# Designing a minibinder against a Corynebacterium DUF1990 protein

Our target is a DUF1990 domain-containing protein from Corynebacterium.

Target sequence: MHGKAGVHMYSTFNHRRVVGHGEDAYARCVSALLSGRAHRAAGAPLTGPFTVGRVVTIRPLGLRSLSSPCRILVRESGPESTLLVYGTLPGHLEEGEETFRVELTDADEVVVTVSAFSRPAHWLTRLGGPVALAAQRLMARRYATAIGRQ

Starting binder: MSERLKFLKWRLEVAEGLLKDAEELVAAGEKGIGVEEGELEEDKEAVKLFKRVIKLTKEKIAKQ

Predicted structure:
Amino acid sequence: MHGKAGVHMYSTFNHRRVVGHGEDAYARCVSALLSGRAHRAAGAPLTGPFTVGRVVTIRPLGLRSLSSPCRILVRESGPESTLLVYGTLPGHLEEGEETFRVELTDADEVVVTVSAFSRPAHWLTRLGGPVALAAQRLMARRYATAIGRQ
Amino acid sequence: MSERLKFLKWRLEVAEGLLKDAEELVAAGEKGIGVEEGELEEDKEAVKLFKRVIKLTKEKIAKQ
């Protein structure tokens, strides 16, 4: 819990967006997320087995220089809620975790929430504070939009 | 190549990728696609910021 649960050691970010309505839209958004299509459409391909404990590779902005291995930490999907979490491999410098949640609400809305927290050594933070914040917001919105358009 | 020059070239590559993404969002937003209130303006500000980072980084590379 220490250091991972608090804001003292990490930068945190959340972006929430209504992307559609109804069960059919929910199913499409979930499929886009769990198939890797949403990440590819957002310009940050996530390739490999989407299975808990397995290693996938993300290429933020499509750039090989940012290519990074991650481990799938959570993959849970039900009729009204889906969660995908991946993050830092053991033995690497801690870079952080990304969380993707797709929900079908009681009001029949499909809601995507993209969340991240990262340590100071994460590549985003090396860009400088204002640039890093703009980049993270832009990338999270690209993910949410890509999930919603599928 | 020095470590500073490697870092500057890395930063340039990343900033150019960010600019490309931001410009795509602006283009979509100007067509009314995928934007909520204030988001188009935010994307335009991001474009300005990333362009400034690119310009400054190129100047620093040229001084190496």

Every structure and binding effect we discuss is a model's prediction, and none is an experimental finding.

## 1. Position 14

We begin with threonine in place of the binder's Val14, and predicted affinity falls. Valine sits against the target's Leu66, Trp123 and Leu127, whereas threonine meets Gly43 and Leu61. Leaving that hydrophobic patch may be the cost.

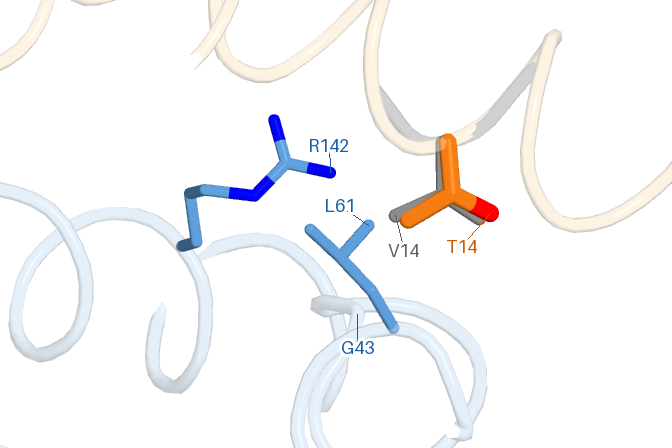
Threonine (orange) in place of Val14 (gray), with target Gly43, Leu61 and Arg142 in blue and the old binder laid onto the new pose. Here and below, any dashes link polar atoms that lie close in one sampled model; some don't hold up in repeat predictions, and the text doesn't count them.

## 2. Position 21

With tyrosine in place of Asp21, the prediction is level with the starting design. We give up a salt bridge to the target's Arg142, while tyrosine reaches its Met139 and hydrogen-bonds to its backbone at Ala42, Gly43 and Leu61. Plausibly, gain and loss cancel.

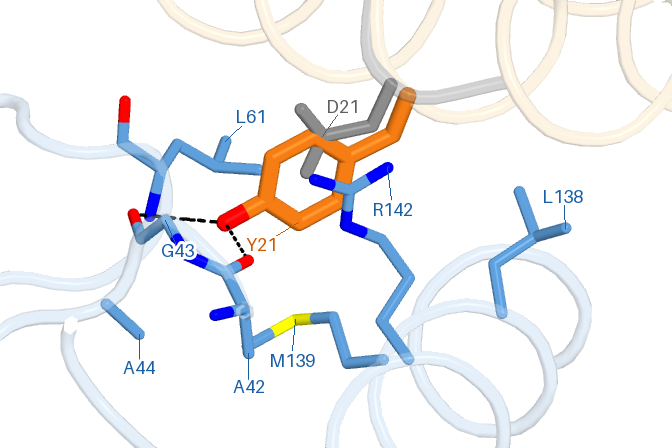
Tyrosine in place of Asp21, among target Ala42, Gly43, Leu61, Met139 and Arg142.

## 3. Position 25

Phenylalanine in place of Leu25 leaves predicted affinity about the same. The ring keeps leucine's contacts with target Leu138 and Arg142 and adds Arg141, to no evident benefit. The starting design remains the running best.

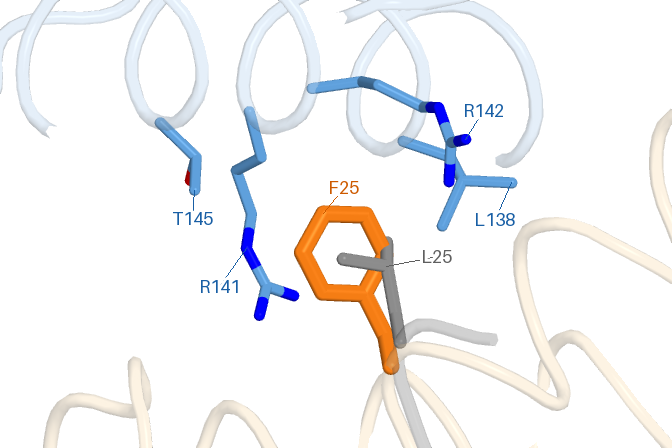
Phenylalanine in place of Leu25, beside target Leu138, Arg141 and Arg142.

## 4. Positions 25 and 43

Now take aspartate in place of Leu25 and tryptophan in place of Asp43. The pair comes out far behind in the prediction. Asp25 trades leucine's packing for a salt bridge to target Arg141, while Trp43 gives up its predecessor's bridge there and lies against target Ala134, Arg137 and Leu138. The binder shifts, and we cannot apportion the blame.

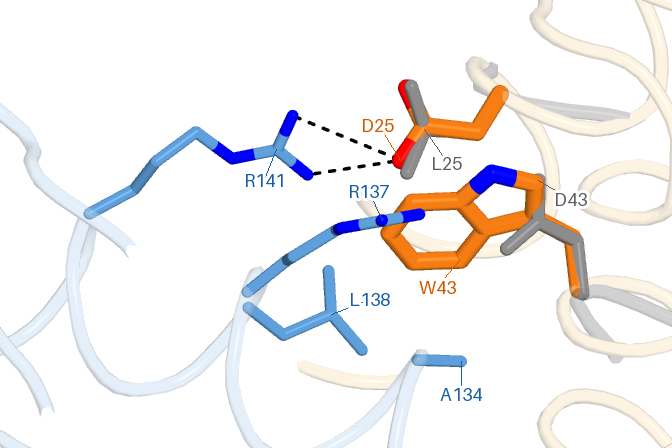
Aspartate in place of Leu25 and tryptophan in place of Asp43, near target Ala134, Arg137, Leu138 and Arg141, with the old binder overlaid.

## 5. Position 39

Tyrosine in place of Glu39 makes little predicted difference. Salt bridges to the target's Arg17 and Arg141 disappear, and the binder docks differently, with tyrosine against target Arg137. The contacts do not explain why so much change costs so little.

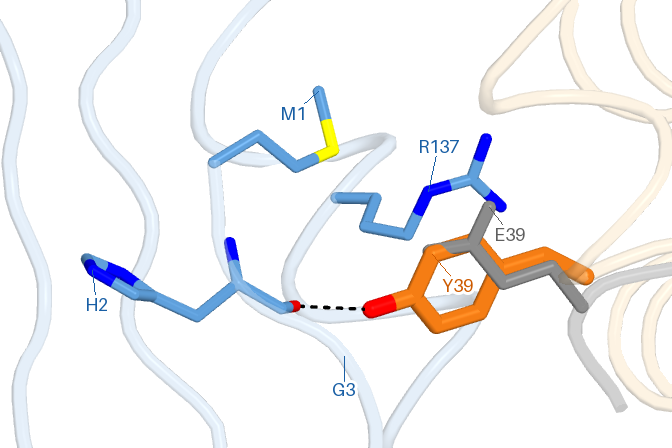
Tyrosine in place of Glu39, near target Met1, His2, Gly3 and Arg137, with the old binder overlaid.

## 6. Positions 25 and 42

Arginine in place of Leu25, together with tyrosine in place of Glu42, is predicted to destabilize the complex greatly. In an altered pose, Arg25 approaches the target's similarly charged Arg137. Glutamate's bridges to target Arg137 and Arg141 give way to tyrosine's contacts with Pro130 and Leu133. Either swap could contribute.

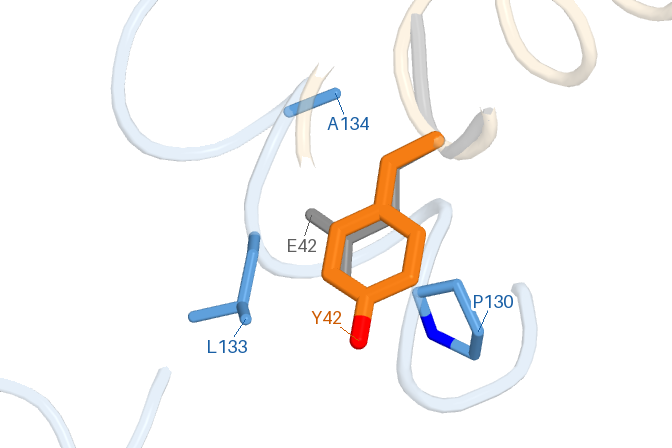
Tyrosine in place of Glu42, near target Pro130, Leu133 and Ala134, with the old binder overlaid.

## 7. Position 25

What about arginine in place of Leu25 alone? Predicted affinity falls sharply, so this swap suffices for a large loss. The binder again sits differently, with arginine still touching target Leu138 but close to Arg137. We can infer that this arginine-rich target helix repels the added positive charge.

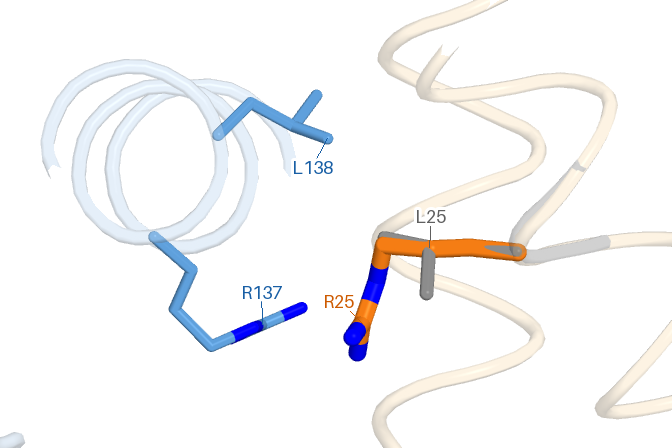
Arginine in place of Leu25, beside target Arg137 and Leu138, with the old binder overlaid.

## 8. Position 43

Threonine in place of Asp43 comes out behind in the prediction. The salt bridge to target Arg141 is gone, the pose changes, and threonine only grazes target Ala134. Aspartate's charge probably helps position the binder's second helix.

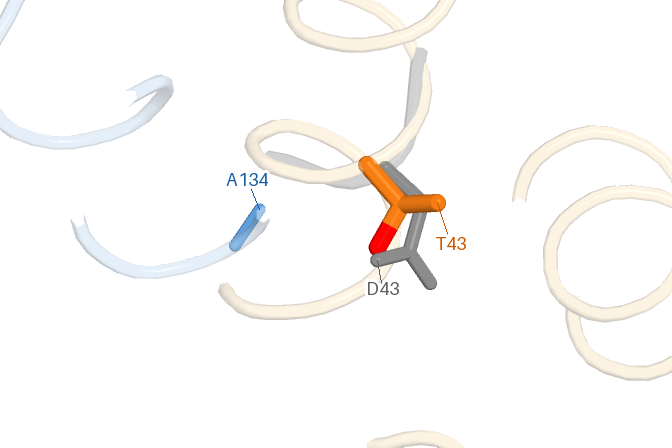
Threonine in place of Asp43, near target Ala134, with the old binder overlaid.

## 9. Positions 14 and 39

This step puts isoleucine in place of Val14 and aspartate in place of Glu39, and predicted affinity falls steeply. Yet both residues keep their partners. The binder's Trp10 loses touch with target Leu127 while other contacts appear, which hardly explains the size of the drop. Even conservative swaps can be costly.

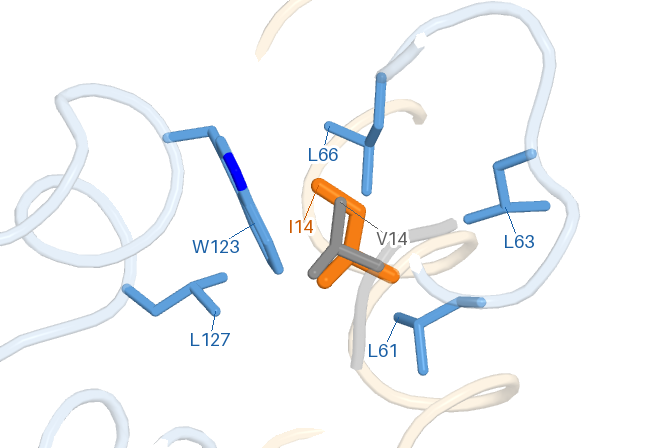
Isoleucine in place of Val14, among target Leu66, Trp123 and Leu127.

## 10. Position 17

Aspartate in place of Gly17 is predicted to destabilize the complex severely. Glycine lies just within reach of target Leu61, and the variant cannot be placed reliably. Perhaps a charged side chain has no room against that nonpolar surface.

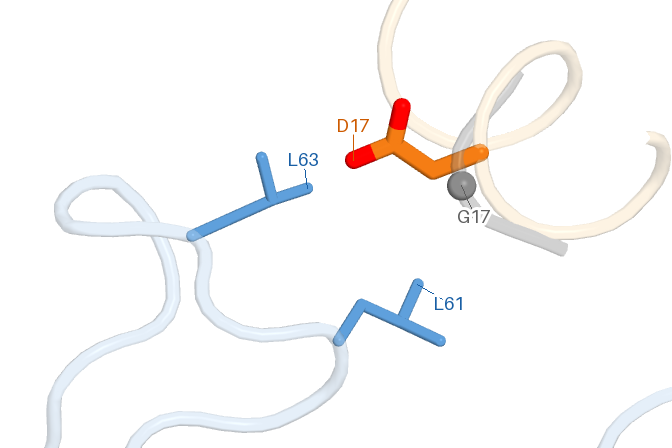
Aspartate in place of Gly17, with target Leu61 and Leu63.

## 11. Positions 22 and 42

With glutamate in place of Ala22 and leucine in place of Glu42, we come out far behind in the prediction. Alanine brushes target Leu138, and Glu42 pairs with target Arg137 and Arg141. Crowding or lost charge pairing could matter, but the variant's docking is too uncertain to tell.

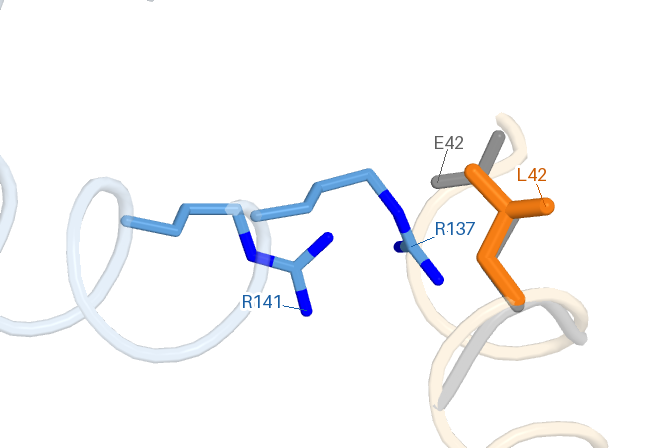
Leucine in place of Glu42, near target Arg137 and Arg141, with the variant laid onto the earlier pose.

## 12. Positions 21 and 25

Still working from the starting design, we combine tyrosine in place of Asp21 with phenylalanine in place of Leu25. Predicted affinity rises, giving us a new running best.

Tyr21 exchanges aspartate's salt bridge for a hydrogen bond to the target's Gly43 backbone, and nestles among its Leu61, Leu138, Met139 and Arg142. One helical turn along, Phe25 adds contact with target Arg141. Neither swap helps alone, so the rings may support each other around the target's Leu138 and Arg142.

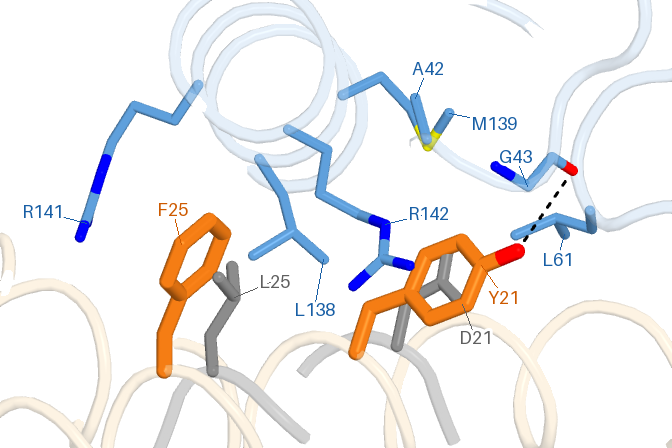
Tyrosine in place of Asp21 and phenylalanine in place of Leu25, with target Gly43, Leu61, Leu138, Met139, Arg141 and Arg142.

## 13. Positions 10 and 21

Isoleucine in place of Trp10 and tryptophan in place of Tyr21 roughly tie with the running best in the prediction. Trp10 spans target Leu66, Trp123, Arg126 and Leu127, while isoleucine merely skims Leu66. Trp21 covers much the same surface as tyrosine, without its hydrogen bond. Gains elsewhere, such as binder Leu18 meeting target Met139, may compensate. We keep neither swap.

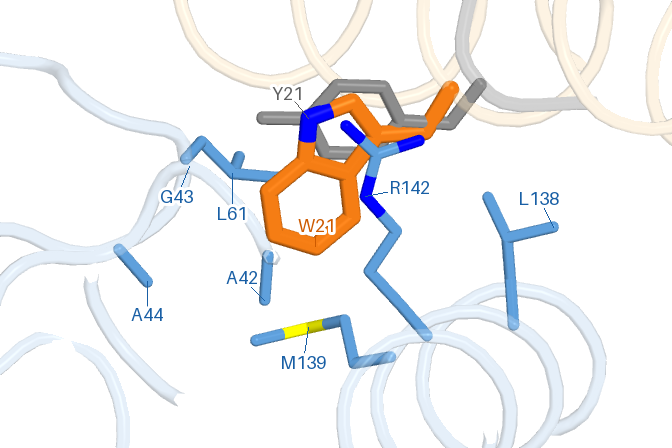
Tryptophan in place of Tyr21, among target Gly43, Leu61, Leu138, Met139 and Arg142.

## 14. Position 14

We return to threonine in place of Val14, and this time predicted affinity holds steady. Threonine loses target Leu66 but, unlike in the first step, stays against Trp123 and Leu127. Perhaps the new rings steady the helix, so the same swap has a different effect. Valine stays.

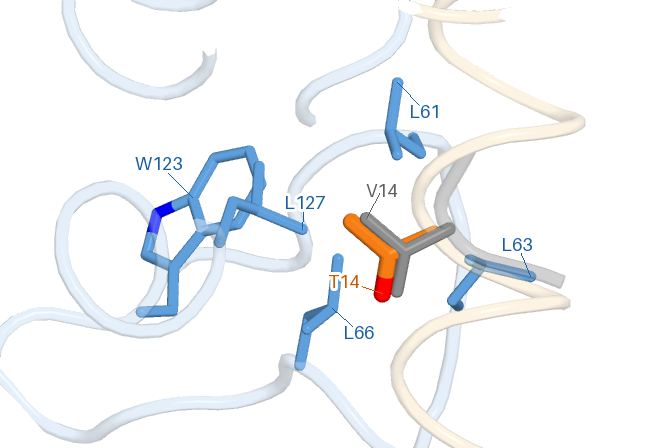
Threonine in place of Val14, near target Leu66, Trp123 and Leu127.

## 15. Position 28

Glutamate in place of Ala28 is predicted to stabilize the complex, and we carry it forward. Alanine has no lasting contact with the target, while the longer, acidic side chain forms a salt bridge with its Arg149. That pairing likely explains the gain.

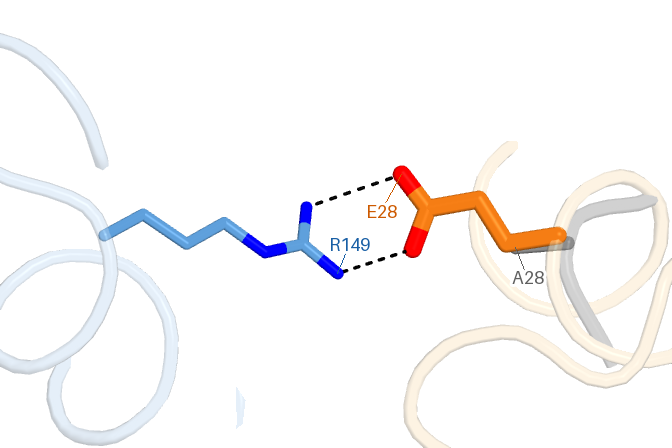
Glutamate in place of Ala28, beside target Arg149.

## 16. Positions 36 and 50

Next come glutamine in place of Glu36 and asparagine in place of Phe50, and predicted affinity falls a long way. In the binder's loop, glutamine still touches target Arg17 but cannot form the salt bridge. Asparagine abandons the target's Val131, Ala134 and Leu138, which phenylalanine covers. Either loss could be responsible.

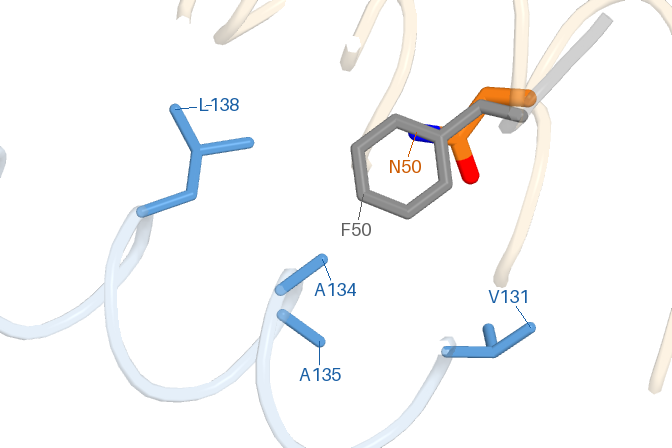
Asparagine in place of Phe50, with target Val131, Ala134 and Leu138.

## 17. Positions 36 and 43

Aspartate in place of Glu36, with asparagine in place of Asp43, comes out far behind in the prediction. The shorter acid loses the bridge to target Arg17, and the neutral amide loses the bridge to target Arg141. The binder's Phe25 and Phe50 also shed some packing. Reach and charge may both matter, though this step cannot separate them.

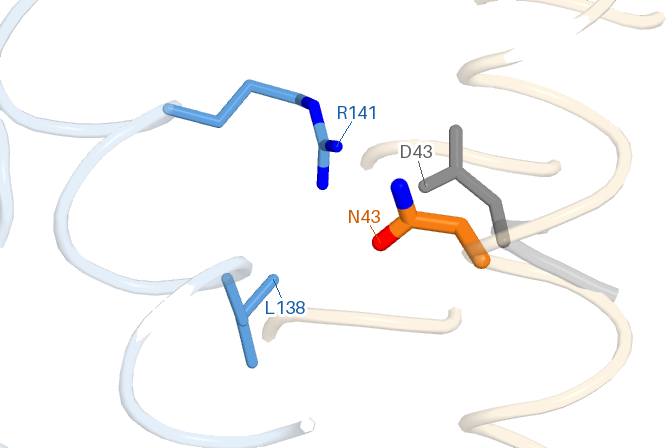
Asparagine in place of Asp43, near target Leu138 and Arg141.

## 18. Position 11

Tyrosine in place of Arg11 comes out ahead in the prediction and joins the running best. Arginine makes only glancing contact with target Arg126 and Leu127, whereas tyrosine rests on that leucine and hydrogen-bonds to its backbone. Removing a positive charge near target Arg126 may also help.

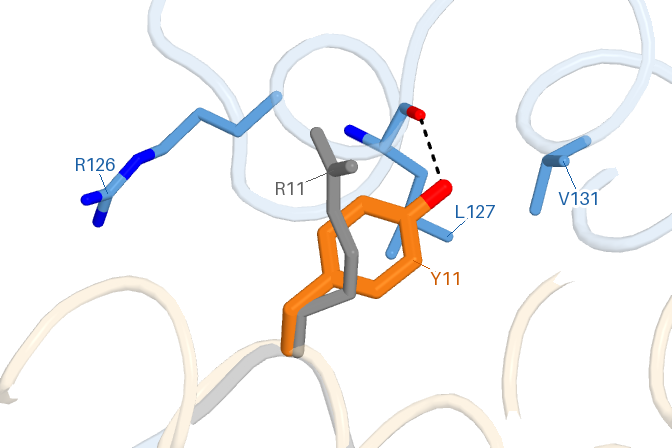
Tyrosine in place of Arg11, with target Arg126, Leu127 and Val131.

## What this target wants

Our best design carries Tyr11, Tyr21, Phe25 and Glu28, and comes out far ahead of the start in the prediction, with a confidently modelled interface.

Final binder: MSERLKFLKWYLEVAEGLLKYAEEFVAEGEKGIGVEEGELEEDKEAVKLFKRVIKLTKEKIAKQ

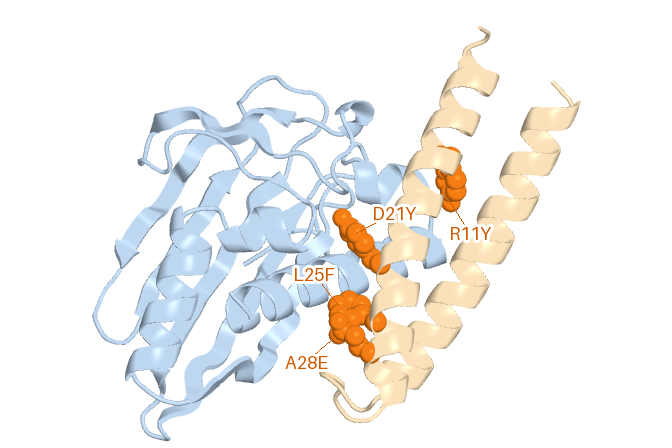
The final complex, with the target pale blue, the binder pale orange and the changed side chains as orange spheres.

The predictions favor a hydrophobic and aromatic face bordered by acids. On the binder's first helix, Tyr21 and Phe25 help as a pair around target Leu138 and Arg142, while Tyr11 combines packing with a backbone hydrogen bond at target Leu127. The binder's Trp10, Val14, Leu18 and Phe50 cover further nonpolar surface, although Trp10 and Val14 can be replaced in some settings.

The acids answer the target's arginines: binder Glu28 pairs with Arg149, Asp43 with Arg141, and Glu36 with Arg17. Single swaps support the first two, while the case for Glu36 rests on paired swaps.

Finally, the predictions argue against arginine at binder position 25, aspartate at the closely fitting Gly17, and removing the charge of Asp43. Less certainly, they also discourage shortening the interface glutamates or making Phe50 polar.